Reading a minibinder interface on an NAD(P)H dehydrogenase

The target was a quinone-dependent NAD(P)H dehydrogenase from Actinomycetes, possibly just one domain of it, and the binder was a helical protein of 70 residues.

Target sequence: MLPLASVAAMQGRIAMYHALGEGVSPIKLKTVASAVFTRPEIATVGVSQAAIDDGEVPARTVMLPLNTNPRAKMSGLRRGFVKIFCRPATGVVIGGVVVAPNGSELILPIAIAVQNNLTVNDLAATFSVYPSLTGSITEAARQLMRHDDLD

Starting binder: HNMSDREQREMEVKILIEMMQEELRNIMRRYPGLSDQELIALVDAVLAKFADVFTPRQLAEIRREVLKVL

In silico complex, binder last:
Amino acid sequence: MLPLASVAAMQGRIAMYHALGEGVSPIKLKTVASAVFTRPEIATVGVSQAAIDDGEVPARTVMLPLNTNPRAKMSGLRRGFVKIFCRPATGVVIGGVVVAPNGSELILPIAIAVQNNLTVNDLAATFSVYPSLTGSITEAARQLMRHDDLD
Amino acid sequence: HNMSDREQREMEVKILIEMMQEELRNIMRRYPGLSDQELIALVDAVLAKFADVFTPRQLAEIRREVLKVL
């Protein structure tokens, strides 16, 4: 069985053969591979979607597309999404996913929530400048609030 | 708008397909000398980053739809 390292080695061999065949330097080819591997950008924290899907961790989940965010519309961001995972009863944030340009910066509010056992109620109650990309995180948290909590 | 969990999972797959199709077209335009085999390998490398987000069935669907660009 081939491990993931073998897949990465095959990809590096393919890129190197292309560079040699076209006279492209290995440095330029490495730059192409780096750009491809960073896009689309993904940032994750905490419990994975896979662990939830496999039944290993019970959770409530939400996904919110970024294209409905007013700040994203103003800057031409047409695609991407955020996800938040929380414990079923308490709403404690246990993980999240951001697929977006600069997602490593946008994941921080979720990472802080995971680290400090904050709830989706805590996130939803946190003021976010309007318009802002972080408004999608607070809105996603709001969608995870239980119906009873909203009444 | 009130999307079900299933609809949300379907939407995130659609979003990633669209994002990867756009990126693949950009790569083909910028690097026109890459073969189909090289482009497929790059798509597979990118998909590996999402192994903890999408199920194997979803990853197969994403791959199939993205490679239609070729």
């Amino acid at each position: 069985m081939l491990p993931l390292a073998s897949v990465a080695a095959m990809q590096g061999r393919i890129a190197m053969y292309h560079a040699l065949g076209e006279g492209v330097s290995p440095i330029k080819l490495k730059t192409v591979a780096s750009a491809v591997f960073t896009r689309p950008e993904i940032a994750t924290v905490g419990v994975s979607q896979a662990a939830i899907d496999d039944g290993e961790v019970p959770a409530r989940t939400v996904m919110l597309p970024l294209n409905t965010n007013p700040r994203a519309k103003m800057s031409g961001l047409r695609r991407g999404f955020v996800k938040i995972f929380c414990r079923p009863a308490t709403g404690v944030v246990i993980g999240g996913v951001v697929v977006a340009p600069n997602g490593s910066e946008l994941i921080l509010p979720i990472a802080i929530a995971v680290q400090n056992n904050l709830t989706v109620n805590d996130l939803a109650a946190t003021f976010s400048v309007y318009p802002s990309l972080t408004g999608s995180i607070t809105e996603a948290a709001r969608q995870l609030m239980r119906h009873d909590d909203l009444d | 708008h009130n999307m079900s969990d299933r609809e949300q999972r379907e939407m995130e797959v659609k979003i990633l397909i669209e994002m990867m199709q756009e990126e693949l077209r950009n790569i083909m335009r910028r690097y026109p000398g890459l073969s189909d085999q090289e482009l497929i390998a790059l798509v597979d490398a990118v998909l590996a980053k999402f192994a903890d987000v999408f199920t194997p069935r979803q990853l197969a669907e994403i791959r199939r739809e993205v490679l239609k660009v070729l």

The site combined nonpolar target residues, including V36, F37, P40, I42, M63, P65, F81, V97 and V99, with the charged K30, R39, D53, R79 and K83. The binder met it with its first two helices. Every structure and binding outcome here was computed, and none was measured. Each mutant was compared with the parent sequence, meaning the best design up to that point.

The first mutant carried R9->I. Binder R9, in helix 1, lay against target Q49 and formed a salt bridge with target D53, though it also sat near the like charge of target K83. The mutant was a much poorer predicted binder and had no reliable docked arrangement. Isoleucine is short and uncharged, so the bridge was probably worth more than any relief from repulsion.

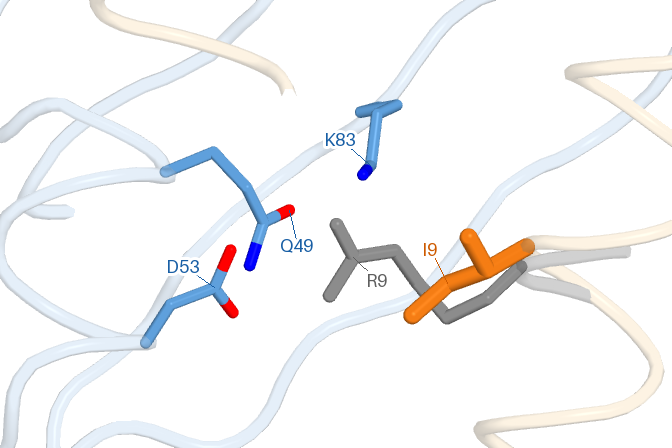
R9->I overlaid on the parent's pose near target Q49, D53 and K83, with the old side chain gray, the new one orange and target residues blue. Only one of the repeated predictions is pictured each time, with dashes for its possible hydrogen bonds; the description keeps to bonds found in a majority of the models.

Q8->Y and M19->D came together, both in helix 1. Binder Q8 touched target V62 and M63 and hydrogen-bonded to the M63 backbone, while binder M19 nestled among target P40, R79, G80 and V99. Binding was predicted to be far weaker. The pair could not be placed on the target with confidence. Tyrosine may have forfeited the hydrogen bond, and aspartate would put a charge in largely nonpolar surroundings; either could have been responsible.

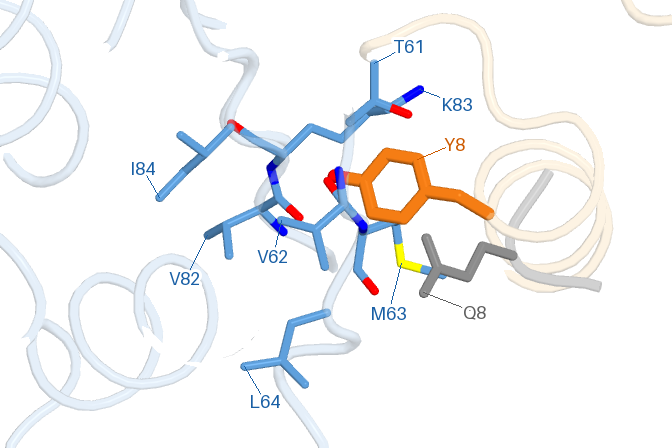
Q8->Y superimposed on the parent's pose, with target V62, M63 and K83 among the residues drawn.

Another mutant paired I15->L with Y31->F. Binder I15, in helix 1, rested on target P65, G80 and F81, whereas the binder's loop residue Y31 had no consistent partner. This design was predicted to bind much more weakly. L15 touched target R79 and F81 but no longer P65 or G80, and F31 stayed off the target. Leucine branches farther from the backbone than isoleucine and may have fitted less well, although the loop mutation could also have contributed.

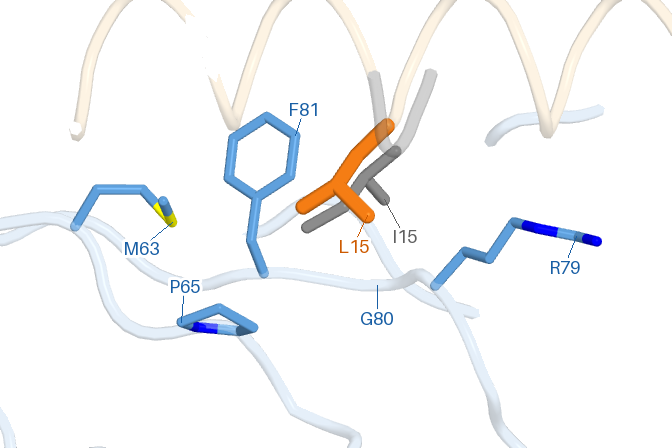
I15->L among target M63, P65, R79, G80 and F81.

M19->P replaced only the binder methionine that lay on target P40, R79, G80 and V99. The result was a far poorer predicted binder, with no trustworthy pose. Proline lacks both methionine's reach and the backbone NH that a helix needs, so it probably harmed the packing and the helix at once.

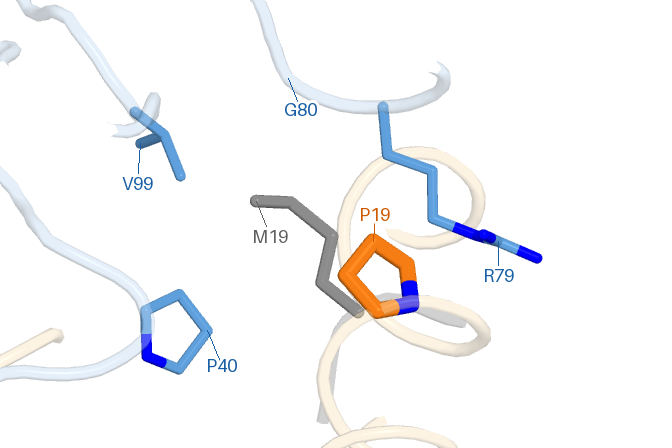
M19->P laid onto the parent's pose beside target P40, R79, G80 and V99.

Y31->H returned to the binder loop position where tyrosine made no lasting contact. This mutant was predicted to bind more tightly, and it became the parent sequence. H31 only grazed target V36, too little to explain the gain. In the new parent, binder E23, L24 and I27 lay along target V36 and F37, so an indirect effect on how the end of helix 1 settled was possible.

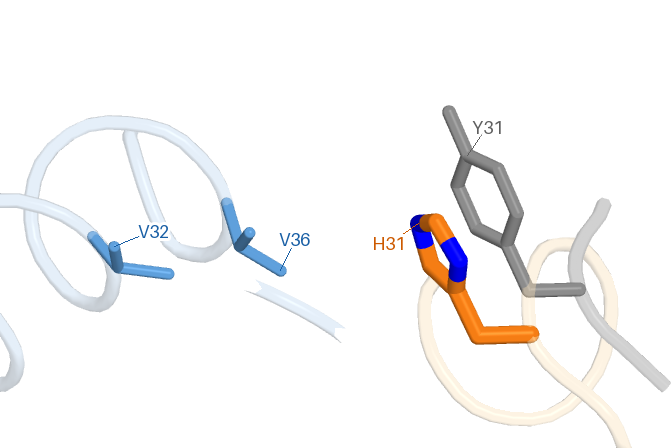
Y31->H near target V32 and V36.

E12->M and F50->I altered one residue in each interface helix. Binder E12 lay against target M63, F81 and K83 and formed a salt bridge with that lysine; binder F50 covered target P40, I42 and V99. Together they made a much poorer predicted binder, whose position on the target was uncertain. Methionine could not pair with the lysine's charge, and isoleucine offered less surface than a phenyl ring. Both were plausible causes.

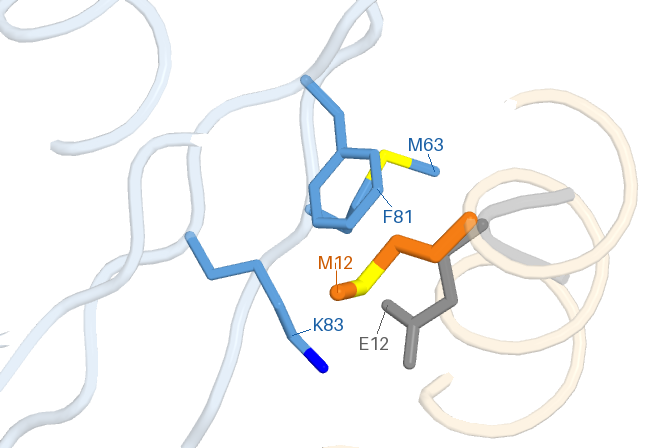
E12->M overlaid on the parent's pose with target M63, F81 and K83.

E18->D shortened a helix 1 glutamate of the binder that leaned on target R79 and formed a salt bridge with it. Predicted binding was essentially unchanged, and the parent was retained. D18 scarcely reached R79, while binder F54 picked up a contact with target F81. The bridge seemed dispensable, perhaps because binder E22 offered the same arginine another acidic partner.

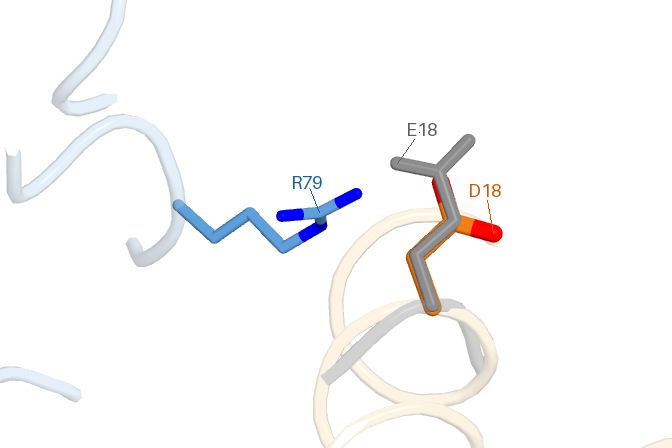
E18->D next to target R79.

I15->T changed just the binder isoleucine seated on target P65, G80 and F81. The mutant was predicted to bind far more weakly. T15 kept G80 and F81 but lost P65. Threonine branches like isoleucine but is smaller and more polar. Since leucine had also missed P65, this spot appeared to need isoleucine's size and shape together.

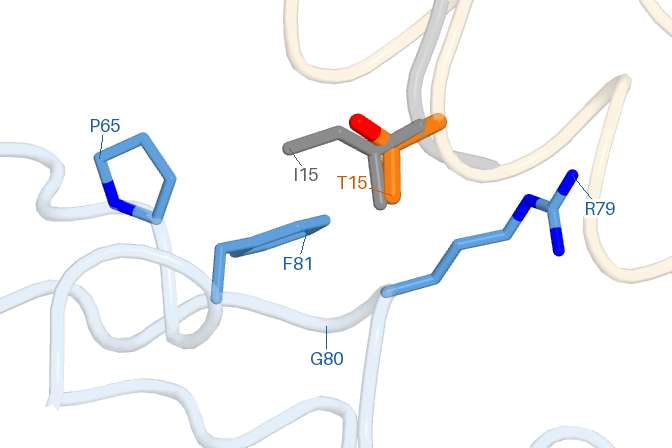
I15->T with target P65, R79, G80 and F81.

E23->I and L24->I changed neighbors in helix 1. Binder E23 touched target F37 and R39, and binder L24 also touched F37. A much poorer predicted binder emerged. I23 lay on target R39 and P40, and I24 had no stable contact, so both had left F37. Binder L16 and M20 also lost target P40, and binder I27 lost target V36, which binder L42 now touched. Adjacent side chains branched close to the backbone may have disturbed the seating of the helix, though their separate effects were unknown.

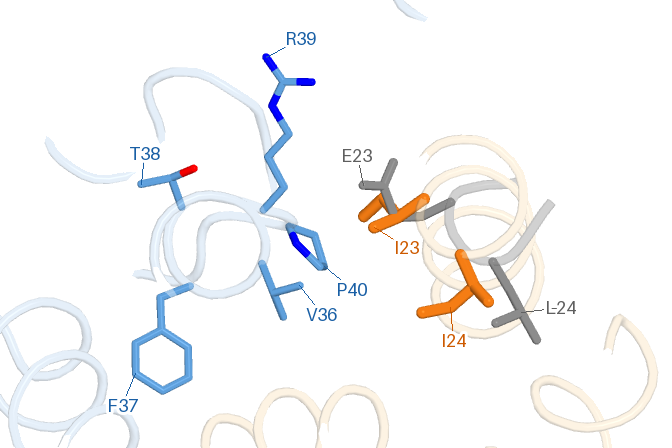
E23->I and L24->I beside target V36, F37, T38, R39 and P40.

M3->L altered a loop residue near the binder's N-terminus that only brushed target M63. The mutant was predicted to bind about as tightly as the parent and was not kept. L3 made no regular contact, and binder M11 gained one with target P65. The methionine had apparently contributed little.

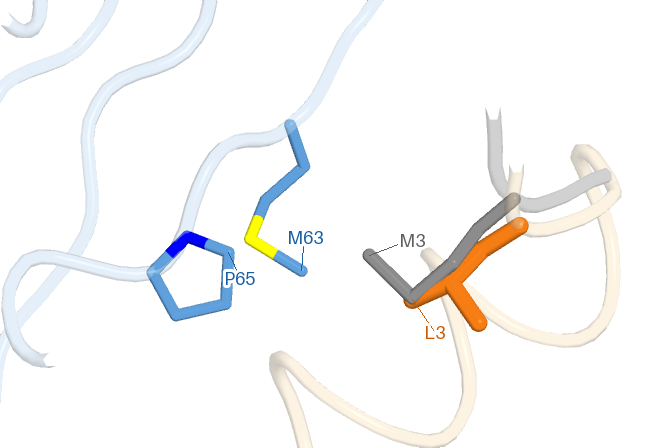
M3->L near target M63 and P65.

E38->S fell in binder helix 2, where the glutamate had made only glancing contact with target G12. It left predicted binding about the same, so the parent stood. S38 grazed target L20 instead, and binder F54 again reached target F81. At this fringe of the interface, neither length nor charge seemed to matter much.

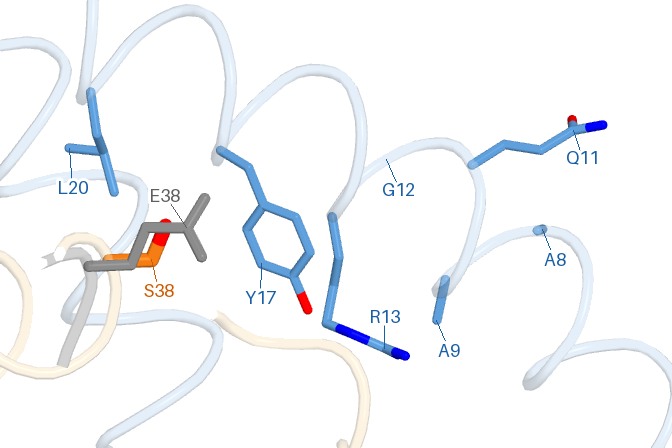
E38->S with target G12, Y17, L20 and nearby residues.

E18->Q was combined with M19->L. Binder E18 had supplied a salt bridge to target R79, and binder M19 had packed against target P40, R79, G80 and V99. The mutant was a poorer predicted binder, though by less than the earlier ones altered at position 19. Q18 hardly touched R79. L19 kept P40 and R79 but traded G80 and V99 for target P101. Binder I15 lost target P65 and binder F50 lost target P40, despite new contacts from binder M11, M20 and F54. Because E18->D had given up the bridge harmlessly, leucine's different shape was the likelier cause, but the lost charge could not be excluded.

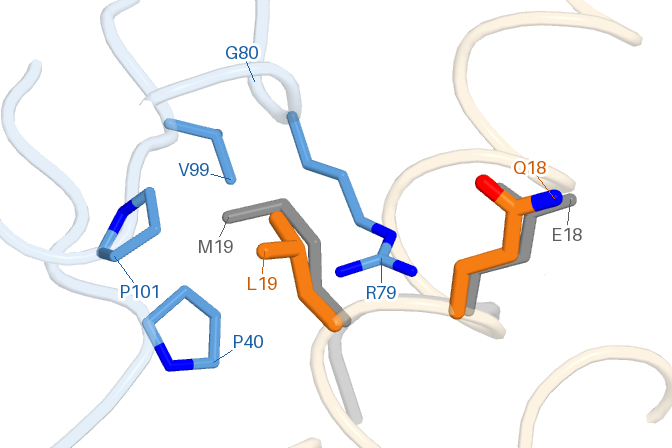
M19->L and E18->Q among target P40, R79, G80, V99 and P101.

A48->E and V53->T both lay in binder helix 2. A48 had no steady partner, and V53 rested on target V97. This mutant was a better predicted binder and took over as the parent sequence, with H31 retained. E48 formed a salt bridge with target K30, and T53 touched target I42 as well as V97. Binder F54 gained target F81, while binder D52 lost its packing against target S48. Glutamate could plausibly reach a charge that alanine left unpaired, and threonine preserved valine's shape while adding a hydroxyl. Neither was tried alone, so the credit belonged to the pair.

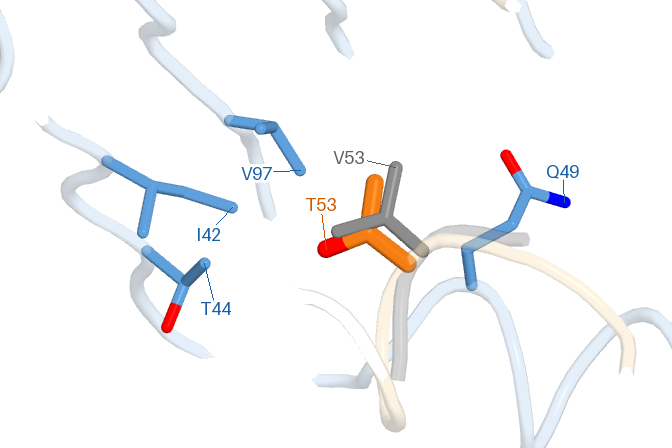
V53->T with target I42, T44, Q49 and V97.

M3->F and T55->P changed two binder loop residues that lightly touched target M63 and target D53, respectively. The pair was predicted to bind much more weakly. F3 had no persistent contact, and P55 still only skimmed D53. Binder M11 and M20 gained contacts, but binder K49 lost its hydrogen bond to the target P40 backbone and binder T53 left target V97. Proline may have strained the end of helix 2. Position 3 had tolerated leucine, but that did not clear the bulkier phenylalanine.

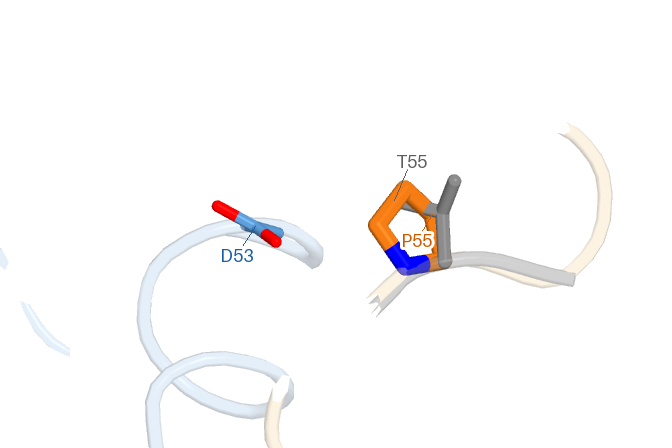
T55->P beside target D53.

M19->N put a short amide where the binder's methionine had spanned target P40, R79, G80 and V99. Predicted binding was far weaker, and no dependable pose was found. Asparagine is neutral and keeps its backbone NH, so charge and proline's rigidity were not needed for a large loss here. Together, the substitutions suggested a need for a long, flexible, nonpolar side chain.

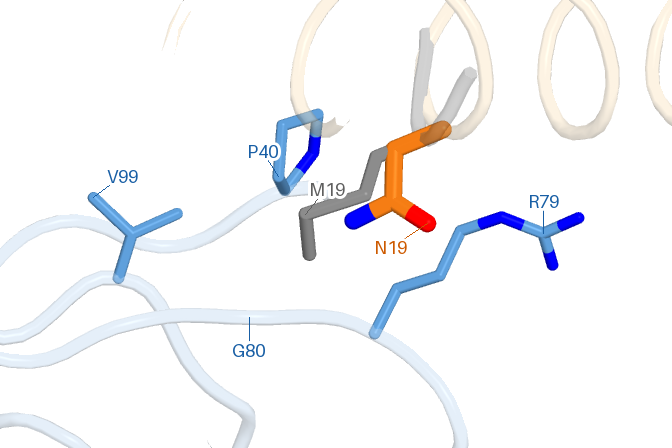
M19->N superimposed on the parent's pose with target P40, R79, G80 and V99.

E12->L came with F54->V. Binder E12 packed against target M63, F81 and K83 and paired with the lysine's charge, while binder F54, just past helix 2, touched F81. This was a much poorer predicted binder, and its docking was unresolved. A nonpolar residue at position 12 had again accompanied a large loss, which pointed to the salt bridge. Each case included a second mutation that removed a phenylalanine, however, so the inference stayed tentative.

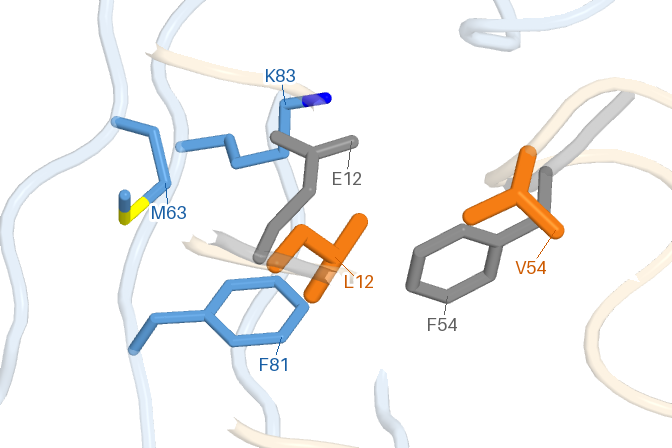
E12->L and F54->V laid onto the parent's pose near target M63, F81 and K83.

E22->R was paired with A51->S. Binder E22, in helix 1, formed a salt bridge with target R79, and binder A51, in helix 2, made faint contact with target A50. The mutant was predicted to bind far more weakly. R22 sat against the like charge of R79, and S51 made no steady contact. The pose shifted, taking binder E18 off R79 and binder Q8 off target V62. Repulsion between the arginines was the likeliest reason, although the serine was not tested separately.

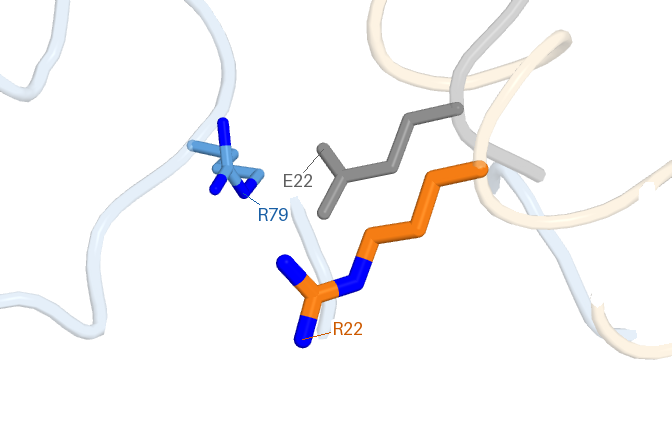
E22->R next to target R79.

The best design overall carried Y31->H, A48->E and V53->T. It was a far better predicted binder than the start, and its interface was modelled with confidence.

Final binder: HNMSDREQREMEVKILIEMMQEELRNIMRRHPGLSDQELIALVDAVLEKFADTFTPRQLAEIRREVLKVL

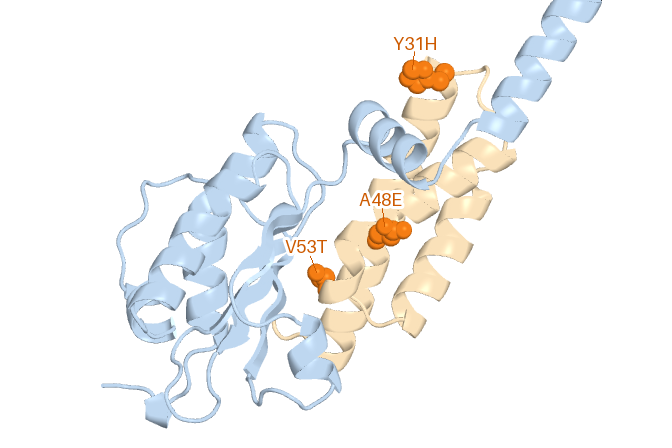
The whole final complex, with the target pale blue, the binder pale orange and the side chains that differ from the start shown as orange spheres.

For this target, the predictions favored a closely fitted nonpolar center: methionine at binder position 19 against target P40, G80 and V99, and isoleucine at 15 against target P65 and F81. Around it they favored complementary charges, with binder R9 facing target D53 and, on the evidence of paired mutations, binder E12 facing target K83, E22 facing target R79 and E48 facing target K30. The best model also kept binder F50 over target P40, I42 and V99, binder T53 on target I42 and V97, binder E23, L24 and I27 along target F37, and hydrogen bonds from binder Q8, K49 and D52 to the target backbone. Histidine was preferred at binder position 31 for reasons the contacts left unclear, while M3->L, E18->D and E38->S were tolerated. The predictions argued against shortening or reshaping the central side chains, making them polar, stripping the charge from binder positions 9 or 12, setting a positive charge beside target R79, and putting proline in helix 1 or, less certainly, just after helix 2.